A phenylalanine on a loop, with a proline beside it and a pair of histidines a short way back along the chain, was the landmark of this binding site. It belonged to our target, an Imm32 family immunity protein from Actinomycetes, and facing it was a minibinder of 89 residues. Every structure and every binding outcome here came from computational prediction, and none was measured.

The target sequence was: MTGGGVVLKLLREDSTGEMELSGTRSELLILVRDLRIGQGEIDMAKISDPSPYGRSLSRIEIRKASGNLRISSSGDGESLEVEGGLESLALLADNIDGFALEADQDDHLHVDYFPEHDYLADGSESLVVCIEGDAPELS

The binder started as: MSINYKILLELIKAGDLEGILEIIKEMAKDYKENPALFTILHNEIELIKEHLGKEGAKEILKEYLRLMGKLLKYQPQFVEFIKKNYINQ

Co-folded model of the target and the binder:
Amino acid sequence: MTGGGVVLKLLREDSTGEMELSGTRSELLILVRDLRIGQGEIDMAKISDPSPYGRSLSRIEIRKASGNLRISSSGDGESLEVEGGLESLALLADNIDGFALEADQDDHLHVDYFPEHDYLADGSESLVVCIEGDAPELS
Amino acid sequence: MSINYKILLELIKAGDLEGILEIIKEMAKDYKENPALFTILHNEIELIKEHLGKEGAKEILKEYLRLMGKLLKYQPQFVEFIKKNYINQ
């Protein structure tokens, strides 16, 4: 079985809590699917040189709960956890979906809490989403 | 922590508006390769207001939005939040 595929990478700087999620449009759309379902666990690429970040994380875990989303790193430091209600998970999914459809490699989607945020809860850690290693989409 | 972030933090604590404006310009040059620079400024907005006051924070955030320009294309709600709460107040 051919198991070769490009896998999302997830980088973190512990001193600031900054995180970057990057991958191809197709890989981002896998995340979109799991966010809409409200459940999933996605393995990340193992990155030997995470610069300018401090390290790479091993997976994303999605869990249905209530209310706006809390994005946080796990206690063991290996996962990104995304937890919240289905409506808020769907809003995040819609934003990543639109980004994956329309953006190029110079564009960034910031998933950072600020007061009155549509789908993020106070205390949610910062995440930037980037497109990497992809050909332009054809319509 | 990047060297630019440490310098920014010290300039904020010193109330050095000109220094902050210069370091933000340097951070904006690096944004394509280090998109987390946006997050750094977001984390320090209230500290900026504390040390430079309402008018200093306004000046810094206006320049930040100007420098980032099209790079904030996917953050329109954040841009409106900054304008509403720090620029157009």

At the outset, the binder's Y31, F38 and Q75 gathered around those histidines, the target's H108 and H110, while its fifth helix lay against the phenylalanine, F114. Each candidate carried one or two binder substitutions and was compared with the running best.

We began with M1Y and Y31L. The binder's M1 had made a backbone hydrogen bond to target S15, while Y31, in helix 2, had hydrogen-bonded to both histidines and rested on H108. Predicted affinity fell, and the starting design stayed. The candidate could not be placed reliably on the target. Leucine cannot make tyrosine's hydrogen bonds, which offered one explanation, but the change at M1 may also have mattered.

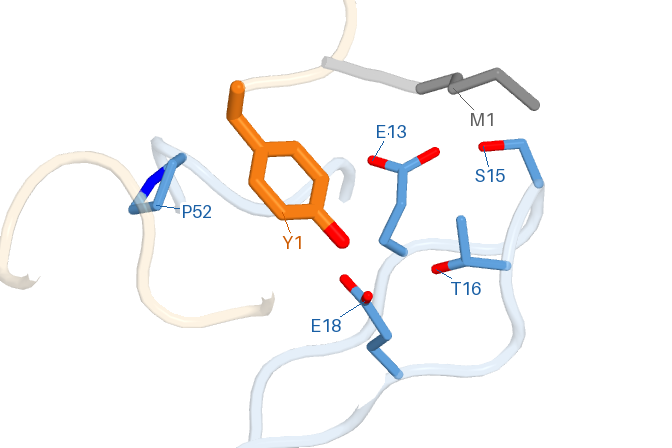
M1Y is overlaid on the earlier design's pose near target S15, T16 and E18, with the old side chain gray, the new one orange and target residues blue. Here and below, any dashes link polar atoms that lie close in one sampled model; the description keeps to bonds found in a majority of the models.

Next came N34V and Q77F. The loop residue N34 had only grazed target P52, and Q77, in helix 5, had leaned on target F114. This pair was predicted to bind far worse, with no dependable model of the complex. Both substitutions traded a polar amide for a hydrophobic group, perhaps where the surroundings favored polarity.

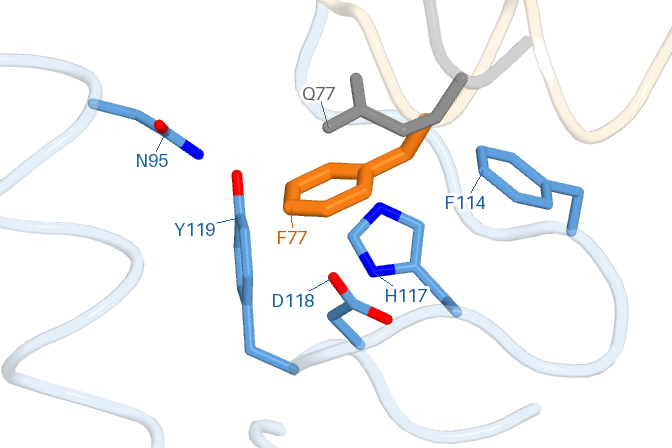
Q77F is shown with target N95, F114, H117, D118 and Y119.

F38L was tried alone, at a helix 3 position whose ring had rested against target H110. It was expected to hurt badly, and the binder's placement became uncertain. Since leucine is also hydrophobic, the likely loss was the broad, flat face that phenylalanine can offer a histidine.

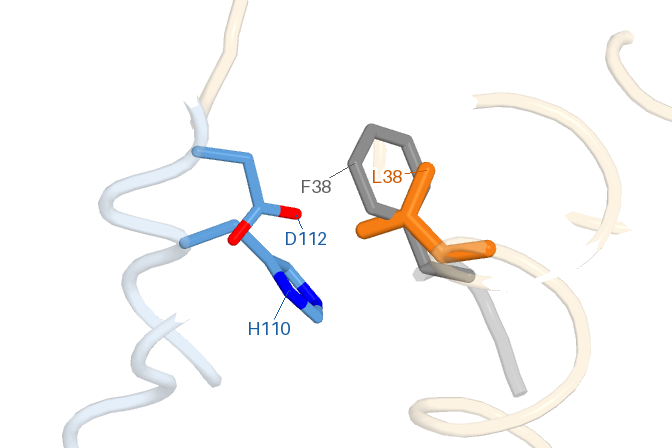
F38L is laid onto the earlier design's pose beside target H110 and D112.

The following candidate combined H42L with F78Y. In helix 3, H42 had hydrogen-bonded to the backbone of target Y113; in helix 5, F78 had touched target F114. Predicted affinity dropped sharply, and no trustworthy pose emerged. Losing a hydrogen bond or crowding a hydroxyl into the interface could each have been responsible.

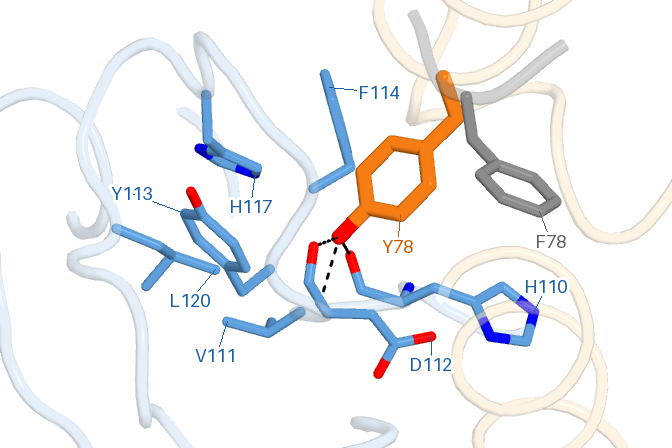
F78Y appears among target H110, D112, Y113 and F114.

K32L was then paired with F38L. K32, in helix 2, had only brushed target D106 and H108, while F38 had its contact with target H110. This candidate was predicted to bind much worse and had no clear placement. Because F38L had done similar damage alone, we learned little about K32L beyond its failure to compensate.

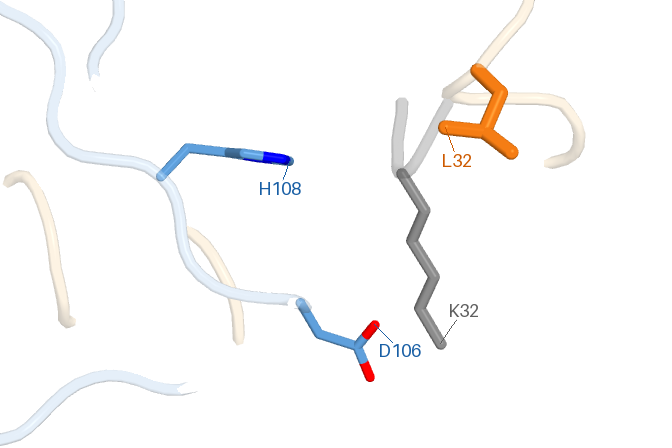
K32L is superimposed on the earlier design's pose near target D106 and H108.

Q75M changed a loop glutamine that had hydrogen-bonded to the backbone of target H108 and lain against H110. Predicted affinity fell steeply, so the starting design remained the running best. There was no reliable complex to inspect, but methionine has roughly glutamine's reach without its amide, suggesting that the polar tip mattered.

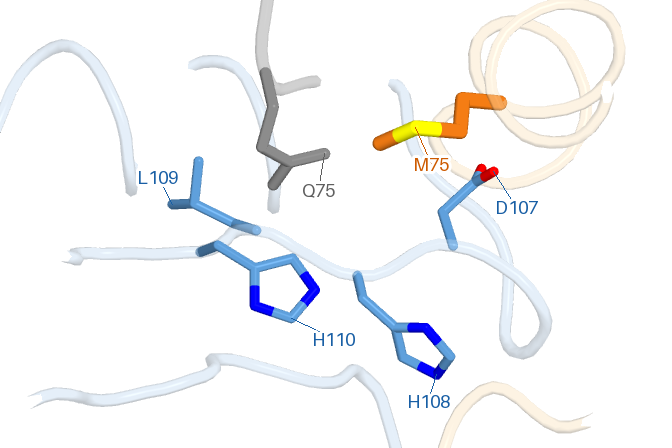
Q75M is laid onto the earlier design's pose alongside target D107, H108, L109 and H110.

With N43R we returned to helix 3, where the asparagine had made no consistent contact with the target. The substitution was expected to help, and it entered the running best. The arginine hydrogen-bonded to the backbone of target T16, although binder T39 lost its contact with target E18. The longer side chain probably spanned a gap that asparagine could not.

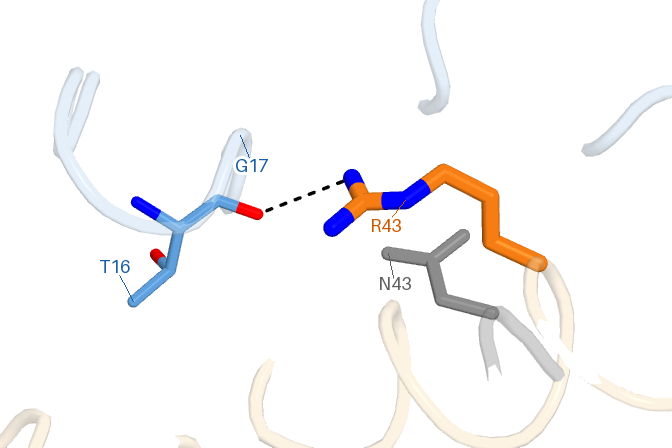
N43R is shown with target T16 and G17.

On that background came L37I and F81Y. L37, in helix 3, had scarcely reached target E18, and F81, in helix 5, had covered target F114 and P115. Predicted affinity rose substantially, and both were carried forward. The new residues kept much the same contacts, while binder N34 gained a hydrogen bond to target Y53. A subtle change in seating was possible, but the contacts neither explained so large a gain nor assigned it to one substitution.

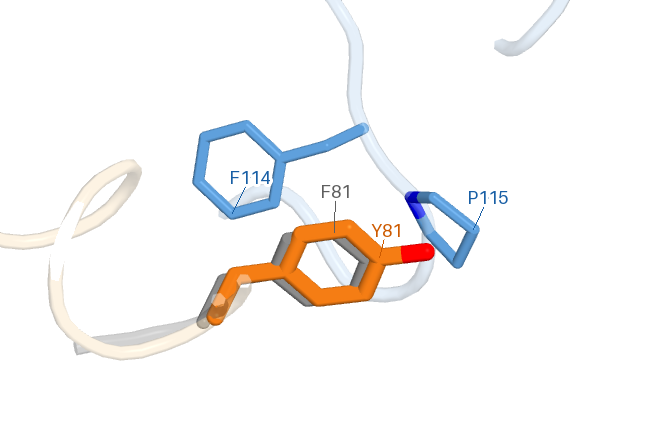
F81Y appears beside target F114 and P115.

S2Y and K73Y introduced two tyrosines. S2, in helix 1, had lightly touched target T16 and E18, and the loop residue K73 had formed a salt bridge with target D107. The candidate was predicted to bind far worse. Y2 merely skimmed target P52, and Y73 found no steady partner. Binder K32 picked up target D106, but N34 let go of target P52 and Y53. The missing salt bridge and the loosened loop were both plausible costs.

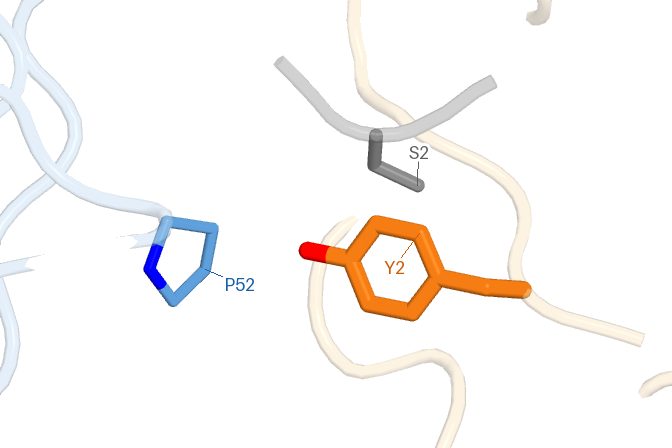
S2Y is shown near target P52, with the old binder laid onto the new pose.

Q77E altered a glutamine that, in the running best, made only glancing contact with target F114. A large fall in predicted affinity followed. The glutamate sat close to target D118, and binder N34 again lost target P52 and Y53. Glutamate and glutamine have nearly the same shape, so repulsion between two negative charges was the likeliest reason.

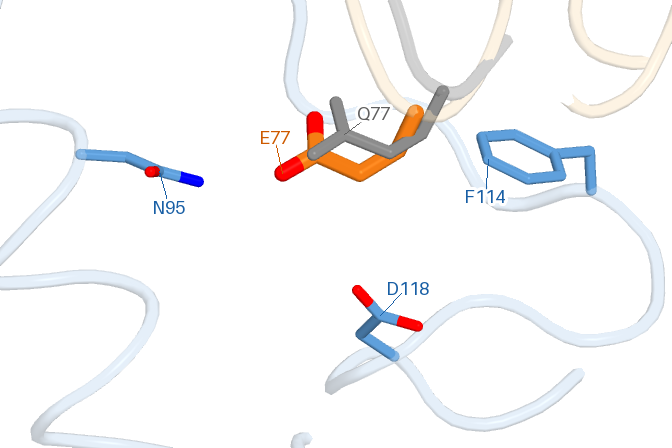
Q77E is drawn with target N95, F114 and D118.

Q75N shortened the loop side chain resting on target H110 by one carbon. It was expected to hurt greatly. The asparagine still touched H110 and hydrogen-bonded to its backbone, but the binder shifted. Its K32 and N34 made backbone hydrogen bonds to H110, while Y31 lost contacts with the target histidines and Y5 left target T16. Taken with Q75M, this suggested that the position needed both glutamine's length and its amide.

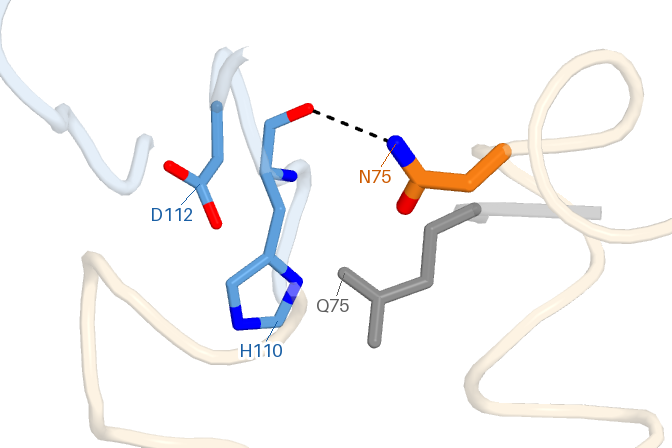
Q75N appears with target H110 and D112.

Then came Y5K and N34H. Y5, in helix 1, had lain against target T16, while N34 had touched target P52 and hydrogen-bonded to Y53. This candidate was predicted to bind better and became the running best. K5 kept the T16 contact, and H34 nestled against target E18, P52 and Y53, with a hydrogen bond to E18. Binder A36 gained a backbone hydrogen bond to Y53 and I40 reached T16, though P35 left target V128. A ring able both to pack and to donate a hydrogen bond seemed well suited here, but neither substitution was tested alone.

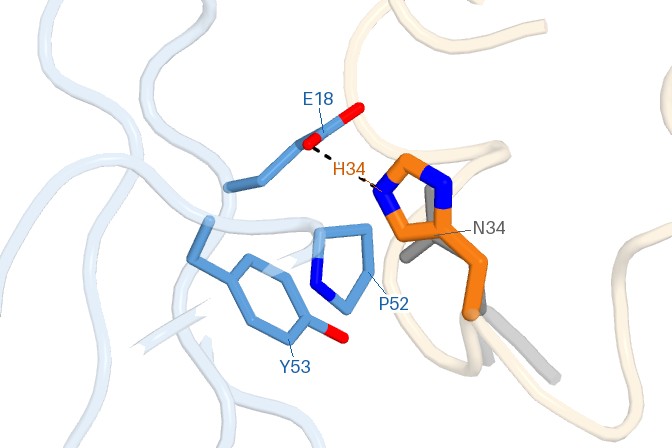
N34H is shown with target E18, P52 and Y53.

I37L was next combined with F78K. I37 had been at the very edge of contact with target E18, and F78 had rested on target F114. Predicted affinity fell. The local contacts looked attractive: L37 met target E13, P52 and Y53, and K78 kept F114 while forming a salt bridge with target D112. However, the binder moved, breaking H34's contacts with target E18 and A36's hydrogen bond to Y53. Those losses may have outweighed the additions.

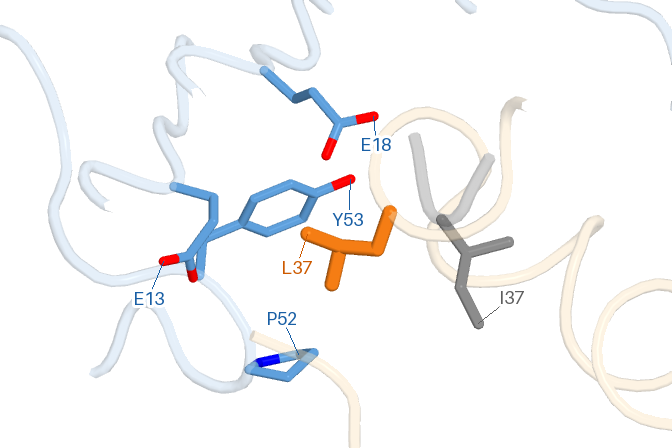
I37L is drawn among target E13, E18, P52 and Y53.

Another candidate joined I37L, at that marginal E18 contact, to Y74F. The loop residue Y74 had lain against target F99, A103, D107 and L109. Predicted affinity was essentially unchanged, and the running best stood. L37 still hardly reached E18, and F74 kept the same patch while adding target E102. Binder Q75 gained a hydrogen bond to the target backbone as R43 lost one. The tyrosine hydroxyl appeared dispensable, unless opposing effects had cancelled.

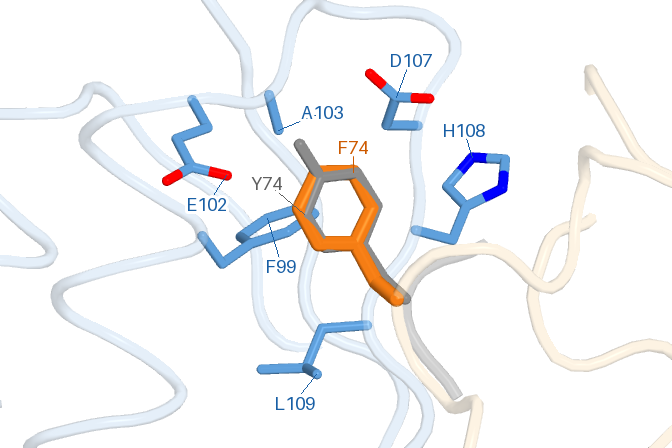
Y74F is shown with target F99, E102, A103, D107 and L109.

R43D and Y74N replaced the arginine bonded to the backbone of target T16 and the tyrosine on the target's F99 patch. The candidate was predicted to bind about as well and was not adopted. D43 barely reached T16, while N74 touched target F99 and L109 and hydrogen-bonded to the backbone of H108. Binder K5 and Q75 also gained hydrogen bonds to the target backbone, at S15 and H108, and together these may have offset the losses.

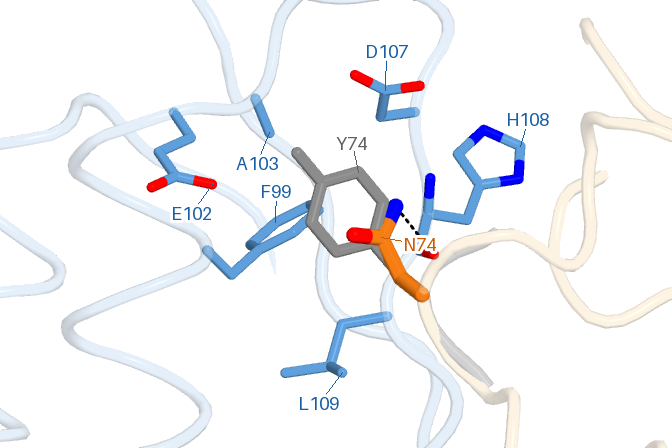
Y74N appears with target F99, H108 and L109.

Y74N was also tried with A36P. The tyrosine had occupied the same patch, and the loop alanine had fitted against target E18, Y53 and V128, its backbone hydrogen-bonding to Y53. This pair was expected to hurt severely. N74 bonded to the target's H108 backbone and touched L109, but the pose shifted, P36 lacked the Y53 hydrogen bond, and both P36 and H34 lost target E18. Proline has no backbone amide hydrogen and restricts a loop's shape, making it the likelier culprit, although Y74N had been tolerated only alongside R43D.

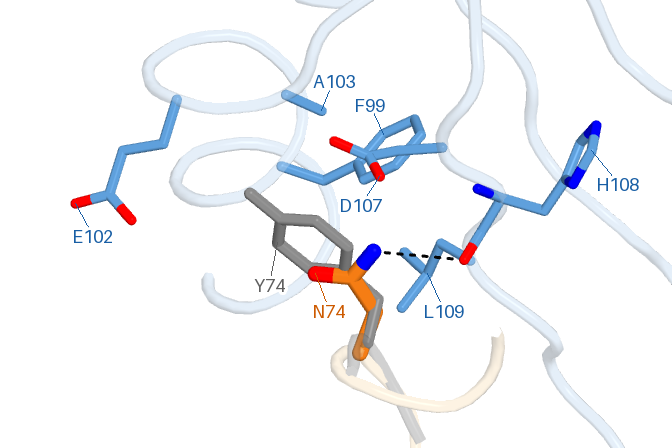
Y74N is drawn near target F99, D107, H108 and L109.

A36L and Y74H changed the same two positions, the alanine against target E18, Y53 and V128 and the tyrosine on the F99 patch. The candidate was predicted to bind worse and was set aside. Both new side chains kept their predecessors' packing partners, but the binder shifted and the backbone hydrogen bond to Y53 vanished. Binder H34 also lost target E18, and K5 lost target T16. Leucine may have been too bulky for alanine's place, though the histidine could have contributed.

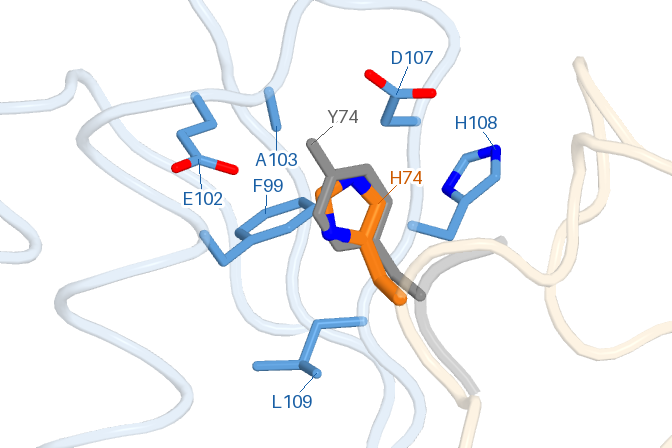
Y74H is shown with target F99, A103, D107 and L109.

The best design overall therefore carried Y5K, N34H, L37I, N43R and F81Y. It was predicted to bind far better than the start, and its interface was modelled with confidence.

Its sequence was: MSINKKILLELIKAGDLEGILEIIKEMAKDYKEHPAIFTILHREIELIKEHLGKEGAKEILKEYLRLMGKLLKYQPQFVEYIKKNYINQ

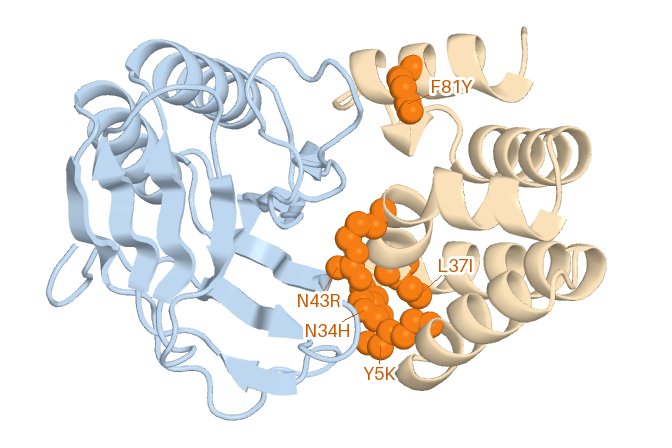
The whole final complex is shown with the target pale blue, the binder pale orange and the side chains that differ from the start as orange spheres.

So what did this target want? Around its H108 and H110, the predictions favored a full-length glutamine at binder position 75 and, less certainly, tyrosine at 31. They also preferred phenylalanine to leucine at 38, although that residue was not among the final contacts. Against target F114 and P115, they favored aromatic rings at 78 and 81, with neutral glutamine at 77, which finally hydrogen-bonded to target D118. Near target E18 and Y53, the preferred arrangement had histidine at 34 and a small alanine at 36, its backbone free to bond. Arginine at 43 improved on asparagine, though both that position and 74 accepted alternatives in some combinations.

The predictions argued against a negative charge beside target D118, against proline or bulk at binder position 36, and against trading hydrogen-bonding side chains near the target histidines for hydrophobic ones. They also disfavored new local contacts that came at the price of shifting the binder off those it already had.